The target is isopentenyl-diphosphate delta-isomerase from Rhodococcus, an enzyme of isoprenoid biosynthesis. The site is largely helical, with nonpolar side chains lying beside polar ones and a loop from near the C-terminus along one edge. The binder is a nanobody, numbered sequentially along its chain rather than by an antibody scheme.

Target sequence: MTLEPDLDIRRHVRLVDDASSDLGIVDKLHAHKDGGVRHRAFSVFMFSLDRRLLLQQRAATKYHWPLVWSNSCCGHPLSKSSVLGDAALRLQQELNVQAIDLTEAGTVEYRFDDSASDLTEWELNHVLFGTIGSTVAPNPDEVAATELVTPQQLREACAGRNVSAWFSTVLDTLLTSEVFLESKFSSEWQPTQGDRQ

Starting nanobody: QVQLVESGGGLVQPGGSLRLSCAASGFNIFRYYTYWVRQAPGKGPEWLSHMSYFLGEKKYTDSVKGRFTISRDNAKNTLYLQMNSLKPDDTAVYYCVAGRSPSSTPYYWGQGTQVTVSS

Here is the predicted structure of the unmutated complex.
């Protein structure tokens, strides 16, 4: 289910940011059980110098969403003031990769249920992007596979793969953000008249 | 001038079908988030379905999943909602909505088209 972004964002996102900061840190499993608990998350989109997007497939051994394809990295920040720092750390943990110019593009709120695991993603998600600054070396305990894709390759991949429920929502938040539209990646990553017929 | 115009509503028996159209003018619909929203008498608006901006993924609220299909024809600058297996609870004014971003205003709303499901 997608929230009404204009109405909810103006009224609820600001309140949720404050409430989320004041509530502290809760256990990840508790935050996802029994209809979920609303919490902060981040989604990172890493781009190569030739403007391809790095995708990851979650490892089969992961408790949450095994073998699902998604953006470069997702996580849950523990620091109110350092979402970018927490994301950089998670990029090292999952992919052994450094980011150049890691930047926050915006936020989006969503809620998705996974009937297979009886878990819920109810998140205020900080959408981040940056440039791949070192060789990607996936940690096999976290990541089953990676792939660098062009826009056309991404559309083909998403049509044929098990993709995270949040992927299209966080991607769209990135691609429409002012900071991304001003970036060197923007012209490659916009829809054209021939897309999505 | 930016405009969204819905059409295709009407009276239909339970179990019937309707196809709603939303013609956009003054902007390219494929560069916007596009949604279908309905409002039943005395109730707040209910977001039914949208197409994602880049991938064109189709999402639905639980109450219509499996019965309604959103689609878009970029060449005609038109958004569609195919509504099958209609129920009396589907009676509402249906609106087409377009926005620049999931996180920002403004949204453009159509005038709405009435759908009435009754025997």
């Amino acid at each position: 289910m997608t929230l009404e972004p204009d109405l909810d964002i103006r009224r609820h996102v600001r309140l949720v940011d404050d409430a989320s900061s004041d509530l502290g840190i809760v256990d990840k499993l508790h935050a996802h059980k029994d209809g979920g608990v609303r919490h902060r998350a981040f989604s990172v989109f890493m781009f190569s110098l030739d403007r391809r997007l790095l995708l990851q497939q979650r490892a089969a051994t992961k408790y949450h969403w095994p073998l699902v394809w998604s953006n470069s990295c997702c996580g849950h920040p523990l620091s109110k003031s350092s979402v970018l720092g927490d994301a950089a750390l998670r990029l090292q943990q999952e992919l052994n990769v450094q980011a150049i110019d890691l930047t926050e593009a915006g936020t989006v709120e969503y809620r998705f249920d996974d009937s297979a695991s009886d878990l819920t993603e109810w998140e205020l998600n900080h959408v981040l992007f940056g440039t791949i600054g070192s060789t990607v070396a996936p940690n096999p305990d976290e990541v089953a596979a990676t792939e660098l894709v062009t826009p056309q390759q991404l559309r083909e991949a998403c049509a044929g793969r098990n993709v995270s429920a949040w992927f299209s929502t966080v991607l769209d938040t990135l691609l429409t953000s002012e900071v991304f539209l001003e970036s060197k990646f923007s012209s490659e990553w916009q829809p054209t008249q021939g897309d999505r017929q | 001038q930016v405009q969204l115009v819905e059409s295709g509503g009407g009276l239909v028996q339970p179990g019937g079908s309707l196809r709603l159209s939303c013609a956009a003018s003054g902007f390219n619909i494929f560069r916007y988030y596009t949604y279908w929203v309905r409002q039943a008498p005395g109730k707040g608006p209910e977001w039914l379905s949208h197409m994602s901006y880049f991938l064109g993924e189709k999402k639905y609220t639980d109450s219509v999943k499996g019965r309604f299909t959103i689609s878009r024809d970029n060449a005609k600058n038109t958004l569609y909602l195919q509504m099958n297996s209609l129920k009396p609870d589907d009676t509402a004014v249906y609106y087409c909505v377009a926005g620049r971003s999931p996180s920002s205003t403004p949204y453009y709303w159509g005038q709405g088209t009435q759908v009435t499901v009754s025997s």

All structures here are computed, and the effect of each replacement is inferred from a modelled interface rather than measured.

At the start, the nanobody's CDR2 loop lies against the target helices around R155 and D172. CDR1 reaches the target's D172 and its loop at P191, while CDR3 touches the target's T173 and R10. Every replacement is in the nanobody, and each step is compared with the best design so far.

We begin with Y33Q in CDR1, where the tyrosine rests against the target's D172. The prediction is essentially unchanged, and the starting design stays. The pose shifts, but glutamine still lies against D172, so this contact does not seem to require an aromatic ring.

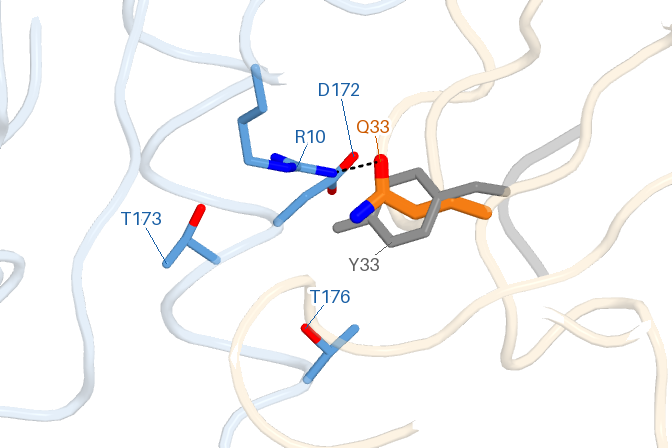
Y33Q near the target's D172, T173 and T176, with the old side chain gray, the new one orange and target residues blue. These views use one predicted model apiece and draw its polar contacts as dashes; the text follows the consensus of the predictions, so the two can differ.

The next step is F54N in CDR2. The phenylalanine nestles among the target's P151, L154, R155, L171, L175 and W189 to P191, and makes a backbone hydrogen bond to D172. A large predicted loss follows, and the model can no longer place the nanobody with confidence. Asparagine is small and polar, so it probably cannot fill this mostly nonpolar pocket or repay the cost of shedding its bound water.

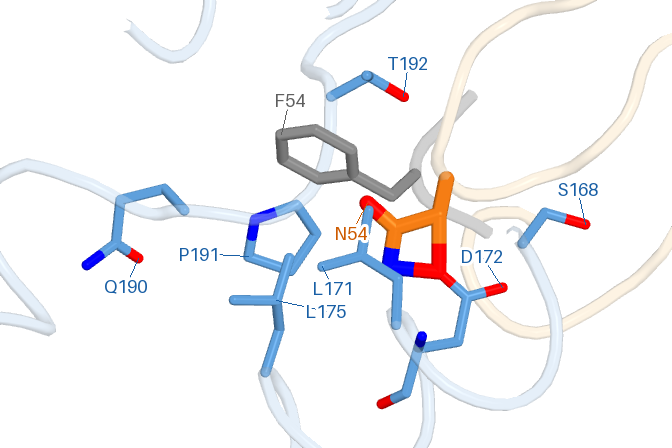
F54N with the target's L171, D172, L175 and P191.

Now R31T, F54D and L55R are made together. R31 in CDR1 has no steady contact, F54 occupies its pocket, and the neighboring L55 lies against the target's R155, C158, F167, S168 and L171. The result is a large predicted loss, with no reliable pose. Putting charges into two nonpolar contacts is a likely cause, although the three replacements cannot be judged separately.

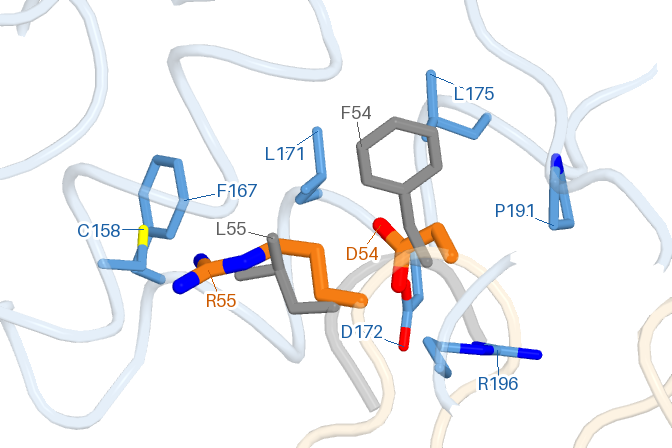
F54D and L55R laid onto the earlier design's pose, with the target's C158, F167, L171 and L175.

Another step combines Y35F, Y53R and S103I. Y35 in CDR1 makes no lasting contact, and S103 in CDR3 only grazes the target's T107. Y53 in CDR2 covers the target's D172, L175, T176 and P191, with a backbone hydrogen bond to D172. This combination gives a predicted loss and leaves the pose uncertain. Arginine may be a poor substitute for a ring on that partly nonpolar surface, but either of the other replacements could contribute.

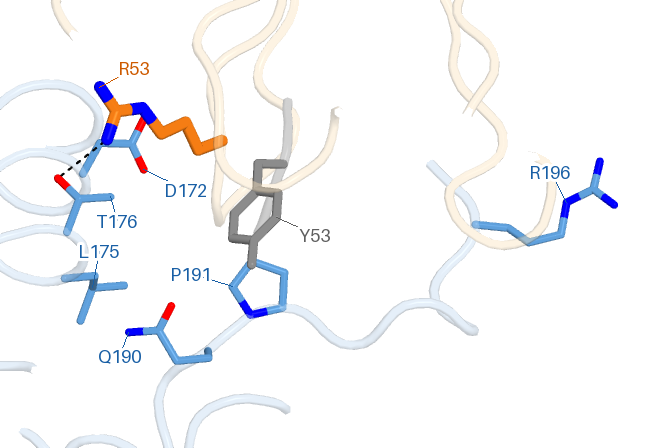
Y53R with the target's D172, L175, T176 and P191.

P106L replaces a CDR3 proline that has no steady contact with the target. It brings a predicted gain and becomes the best design so far. The pose shifts, yet leucine makes no steady contact either, so its contacts do not explain the result. Proline restricts the backbone, and removing it may let the loop settle differently.

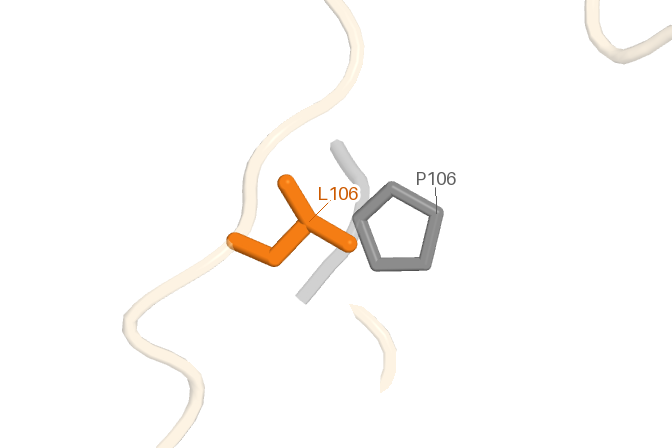
P106L, with no target residue close enough to be drawn.

On this background comes S103N. The serine now hydrogen-bonds to the backbone of the target's T107 and touches V108, both in a strand. There is no appreciable predicted change, and serine stays. Asparagine makes the same contacts, suggesting that either small polar side chain can serve here.

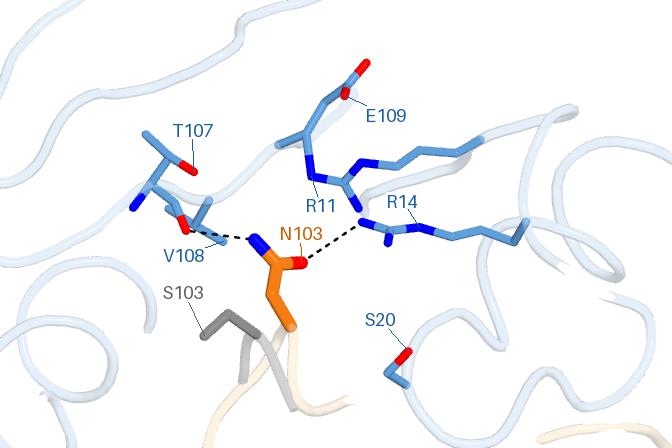
S103N near the target's T107 and V108, with the old binder laid onto the new pose.

Y33Q is then made in the design carrying L106, where the tyrosine still leans on the target's D172. The outcome is a predicted gain, and Q33 is carried forward. The pose shifts, and glutamine both touches D172 and hydrogen-bonds to it, as an amide readily does with a carboxylate. That bond was absent in the first step, which may explain why the same replacement fares differently on the two backgrounds.

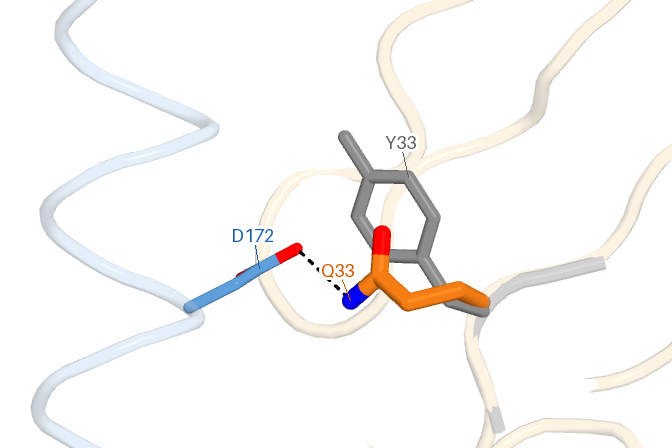
Y33Q beside the target's D172, with the old binder laid onto the new pose.

Consider F30L in CDR1, where the phenylalanine lies against the target's Q193. Here we see a predicted loss, so F30 stays. Leucine touches the target's P191 instead. Elsewhere, the nanobody's R100 gains a backbone hydrogen bond to the target's T176, and its P102 reaches V108 but leaves D172. The nanobody's Y53 also loses a hydrogen bond to the target's Q190. The new contacts apparently do not make up for the old ones.

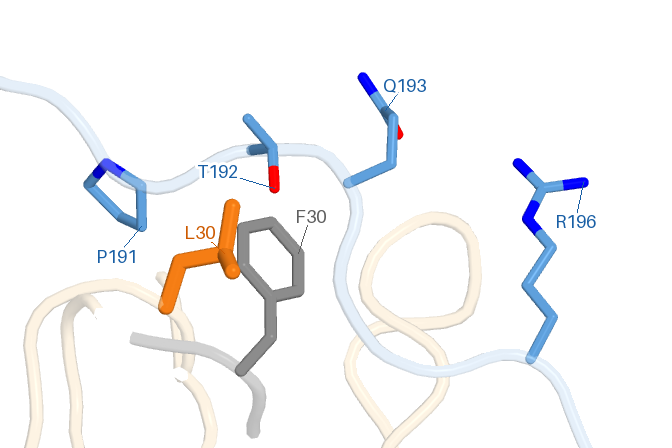
F30L with the target's P191, T192 and Q193.

S101L changes a CDR3 serine that hydrogen-bonds to the target's T176. The predicted loss is large. Leucine finds no steady contact and the pose shifts. The nanobody also loses the hydrogen bonds from its Q33 to D172 and from its Y53 to Q190, along with the contact of its P102 with T169. The small hydroxyl side chain probably helps position CDR3 in a way that a bulkier hydrocarbon cannot.

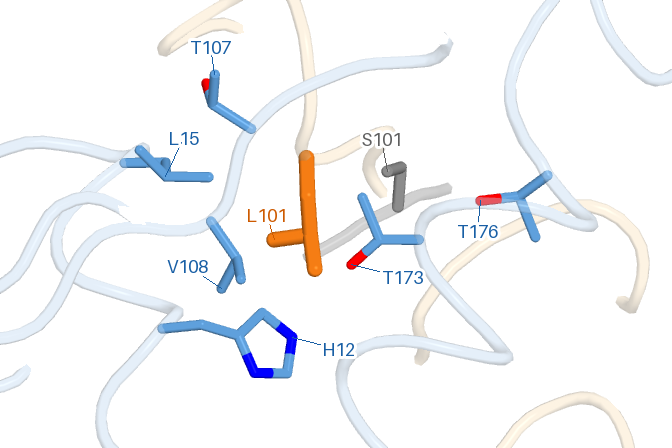
S101L with the target's T107, V108, T173 and T176.

The following step joins F30L with G56A and G99Q. F30 rests on the target's Q193, while neither G56 in CDR2 nor G99 in CDR3 has a steady contact. Together they yield a predicted gain, and all three enter the best design so far. In a shifted pose, the nanobody's L30 touches P191, its A56 touches Q197 and its R100 rests on T176, while Q99 has no steady partner. Hydrogen bonds from its Y53 to Q190 and from the F54 backbone to R155 are lost. Since F30L alone was unfavorable, the gain seems to depend on one or both glycine replacements, which may stiffen their loops.

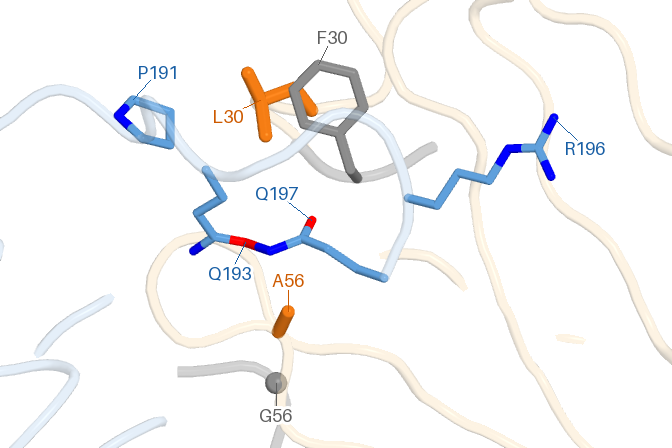
F30L and G56A with the target's P191, Q193 and Q197.

F54Y adds a hydroxyl to the ring that sits among the target's P151, R155, L171, L175 and W189 to P191. The prediction holds about level, and phenylalanine is retained. Tyrosine keeps most of the pocket contacts and the backbone hydrogen bond to D172, and adds one to R155. It no longer touches P151, however, and the nanobody's L55 loses contact with R155 and S168. Set beside F54N, this suggests that the pocket needs a large ring and can tolerate a polar tip.

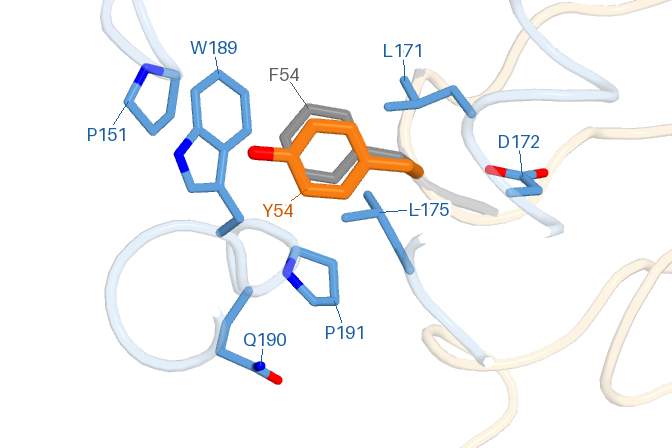
F54Y with the target's P151, L171, L175 and W189.

With T105R we turn to a CDR3 threonine that currently has no steady target contact. Neither a gain nor a loss is predicted, so threonine stays. The pose shifts and arginine reaches the target's D8. The opposite charges look well matched, but such a pairing may be worth little if it remains exposed to water.

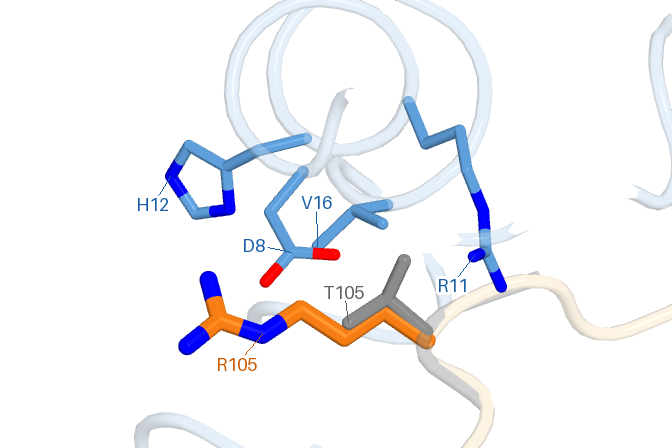
T105R near the target's D8, R11 and H12, with the old binder laid onto the new pose.

Y53F, L55S and S101I are tested as a group. Y53 lies over the target's D172, L175, T176 and P191, L55 fills the patch around C158, F167 and L171, and S101 hydrogen-bonds to T176. A large loss is predicted, and no dependable pose emerges. Isoleucine at 101 may repeat the difficulty seen with leucine, and serine at 55 would leave a nonpolar patch poorly covered. The effect of Y53F alone remains unknown.

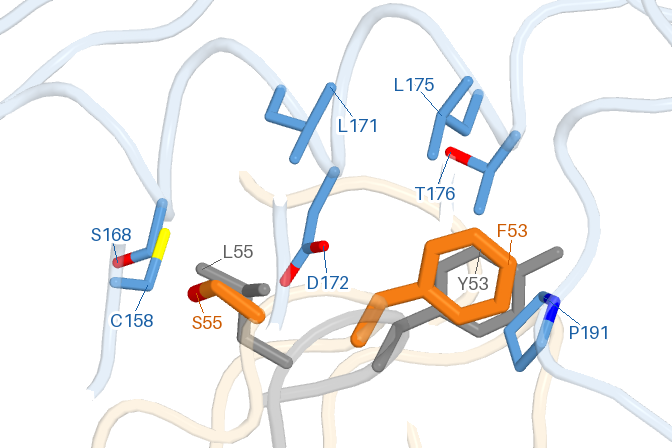
Y53F and L55S with the target's C158, L171, D172 and L175.

Next come Y53W, R100Q and P102K. Y53 has the contacts just described, while in CDR3, R100 rests on the target's T176 and P102 on its T169 and D172. The set produces a large predicted loss. The pose shifts, with tryptophan keeping the tyrosine's contacts, glutamine only brushing T176 and lysine moving to T173. The weakened CDR3 contacts are a plausible cause, though the bulkier ring at 53 cannot be excluded.

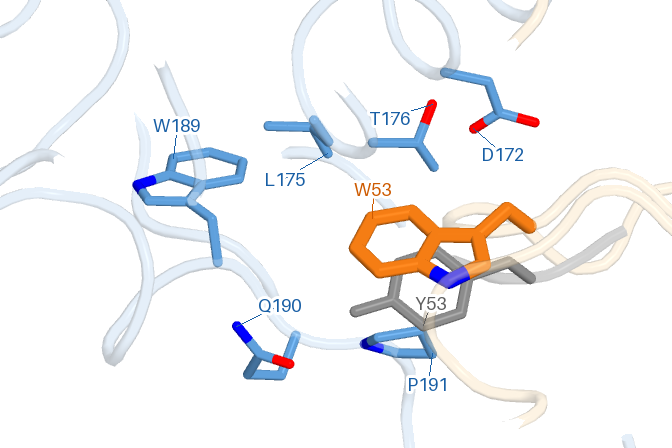
Y53W with the target's D172, L175, T176 and P191.

A further step makes Y53L, K59R and Y107K. Y53 again covers the target's D172, L175, T176 and P191, K59 in CDR2 grazes the target's A165, and the nanobody's Y107 has no steady contact. The predicted result is much the same as before, and none is kept. Leucine holds on to D172 and P191 but gives up L175 and T176. Arginine touches the target's F112 and hydrogen-bonds to the backbone of A165, while lysine finds no steady partner. The nanobody's F54 regains its backbone bond to R155 but leaves P191, its S52 loses a hydrogen bond to S168, and its R100 leaves T176. These changes may roughly cancel.

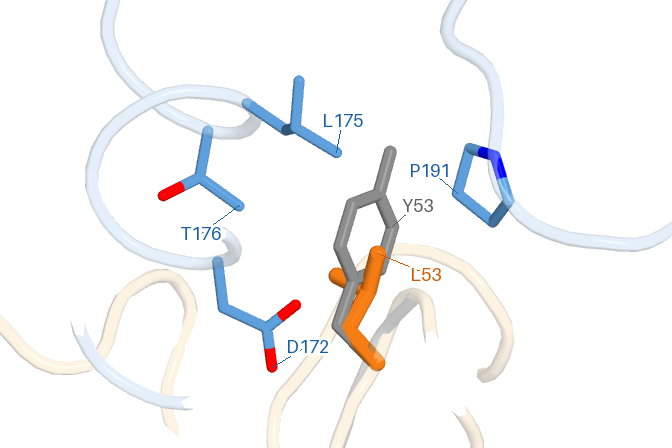
Y53L with the target's D172, L175, T176 and P191.

Now take L30E, R31Y and R100K. L30 touches the target's P191, R31 hydrogen-bonds to its Q190, and R100 rests on its T176. A predicted gain results, and all three are kept. The pose shifts so that Y31 lies against P191, while E30 only skims P191 and K100 only skims T176. The nanobody's F54 forms a backbone hydrogen bond to R155 and draws away from Q190 and P191. Aromatic rings often pack well against proline, which makes Y31 a possible source of the gain, but no variant isolates it.

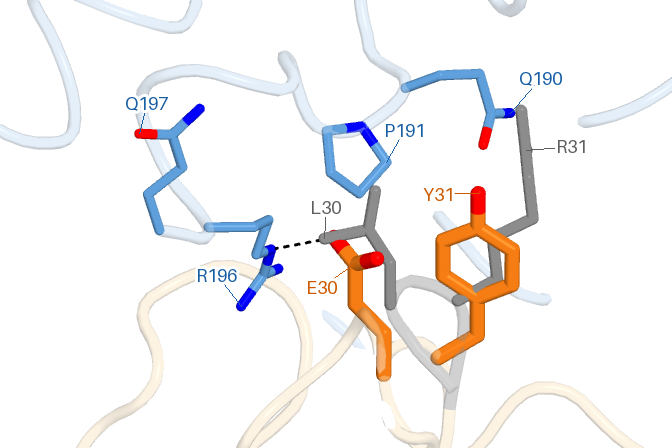
R31Y and L30E with the target's Q190, P191 and R196.

This is the best design overall, with a confidently modelled interface and a large predicted gain over the start. It carries F30E, R31Y, Y33Q, G56A, G99Q, R100K and P106L.

Final nanobody: QVQLVESGGGLVQPGGSLRLSCAASGFNIEYYQTYWVRQAPGKGPEWLSHMSYFLAEKKYTDSVKGRFTISRDNAKNTLYLQMNSLKPDDTAVYYCVAQKSPSSTLYYWGQGTQVTVSS

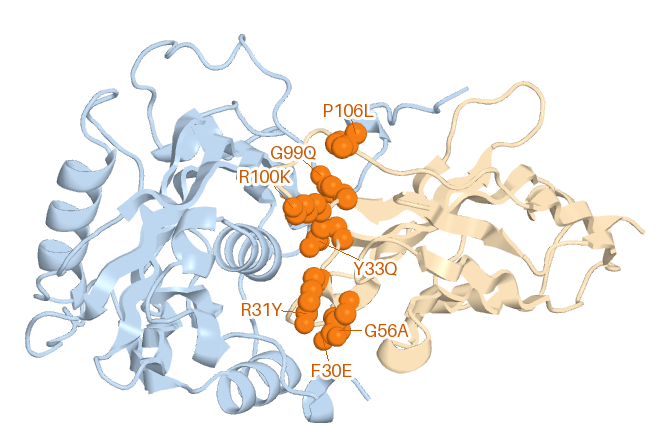
The whole final complex, with the target pale blue, the nanobody pale orange and side chains that differ from the start as orange spheres.

For this target, the predictions favor a nonpolar center supplied by CDR2. Nanobody position 54 suits phenylalanine or tyrosine in the pocket formed by the target's L171, L175 and W189. Leucine at 55 covers the target's C158, F167 and L171, and tyrosine at 53 spans D172 to P191, although neither position was changed alone. Around this center, the favored design has glutamine at 33 bonding to the target's D172, serine at 101 bonding to T176, and S52 and E57 both bonding to S168. Its Y31 lies on the target's P191, its P102 on T169, D172 and T173, and its framework W47 on P5 and I9. Leucine is preferred to proline at 106, despite making no steady contact.

The predictions argue most clearly against a small polar residue at 54 and a bulky nonpolar one at 101. Charged or small polar residues at 55 are also suspect, on the evidence of combined replacements. An added contact at the edge, as with arginine at 105, does not by itself bring a predicted gain, and the value of a replacement at 30 or 33 appears to depend on the rest of the design.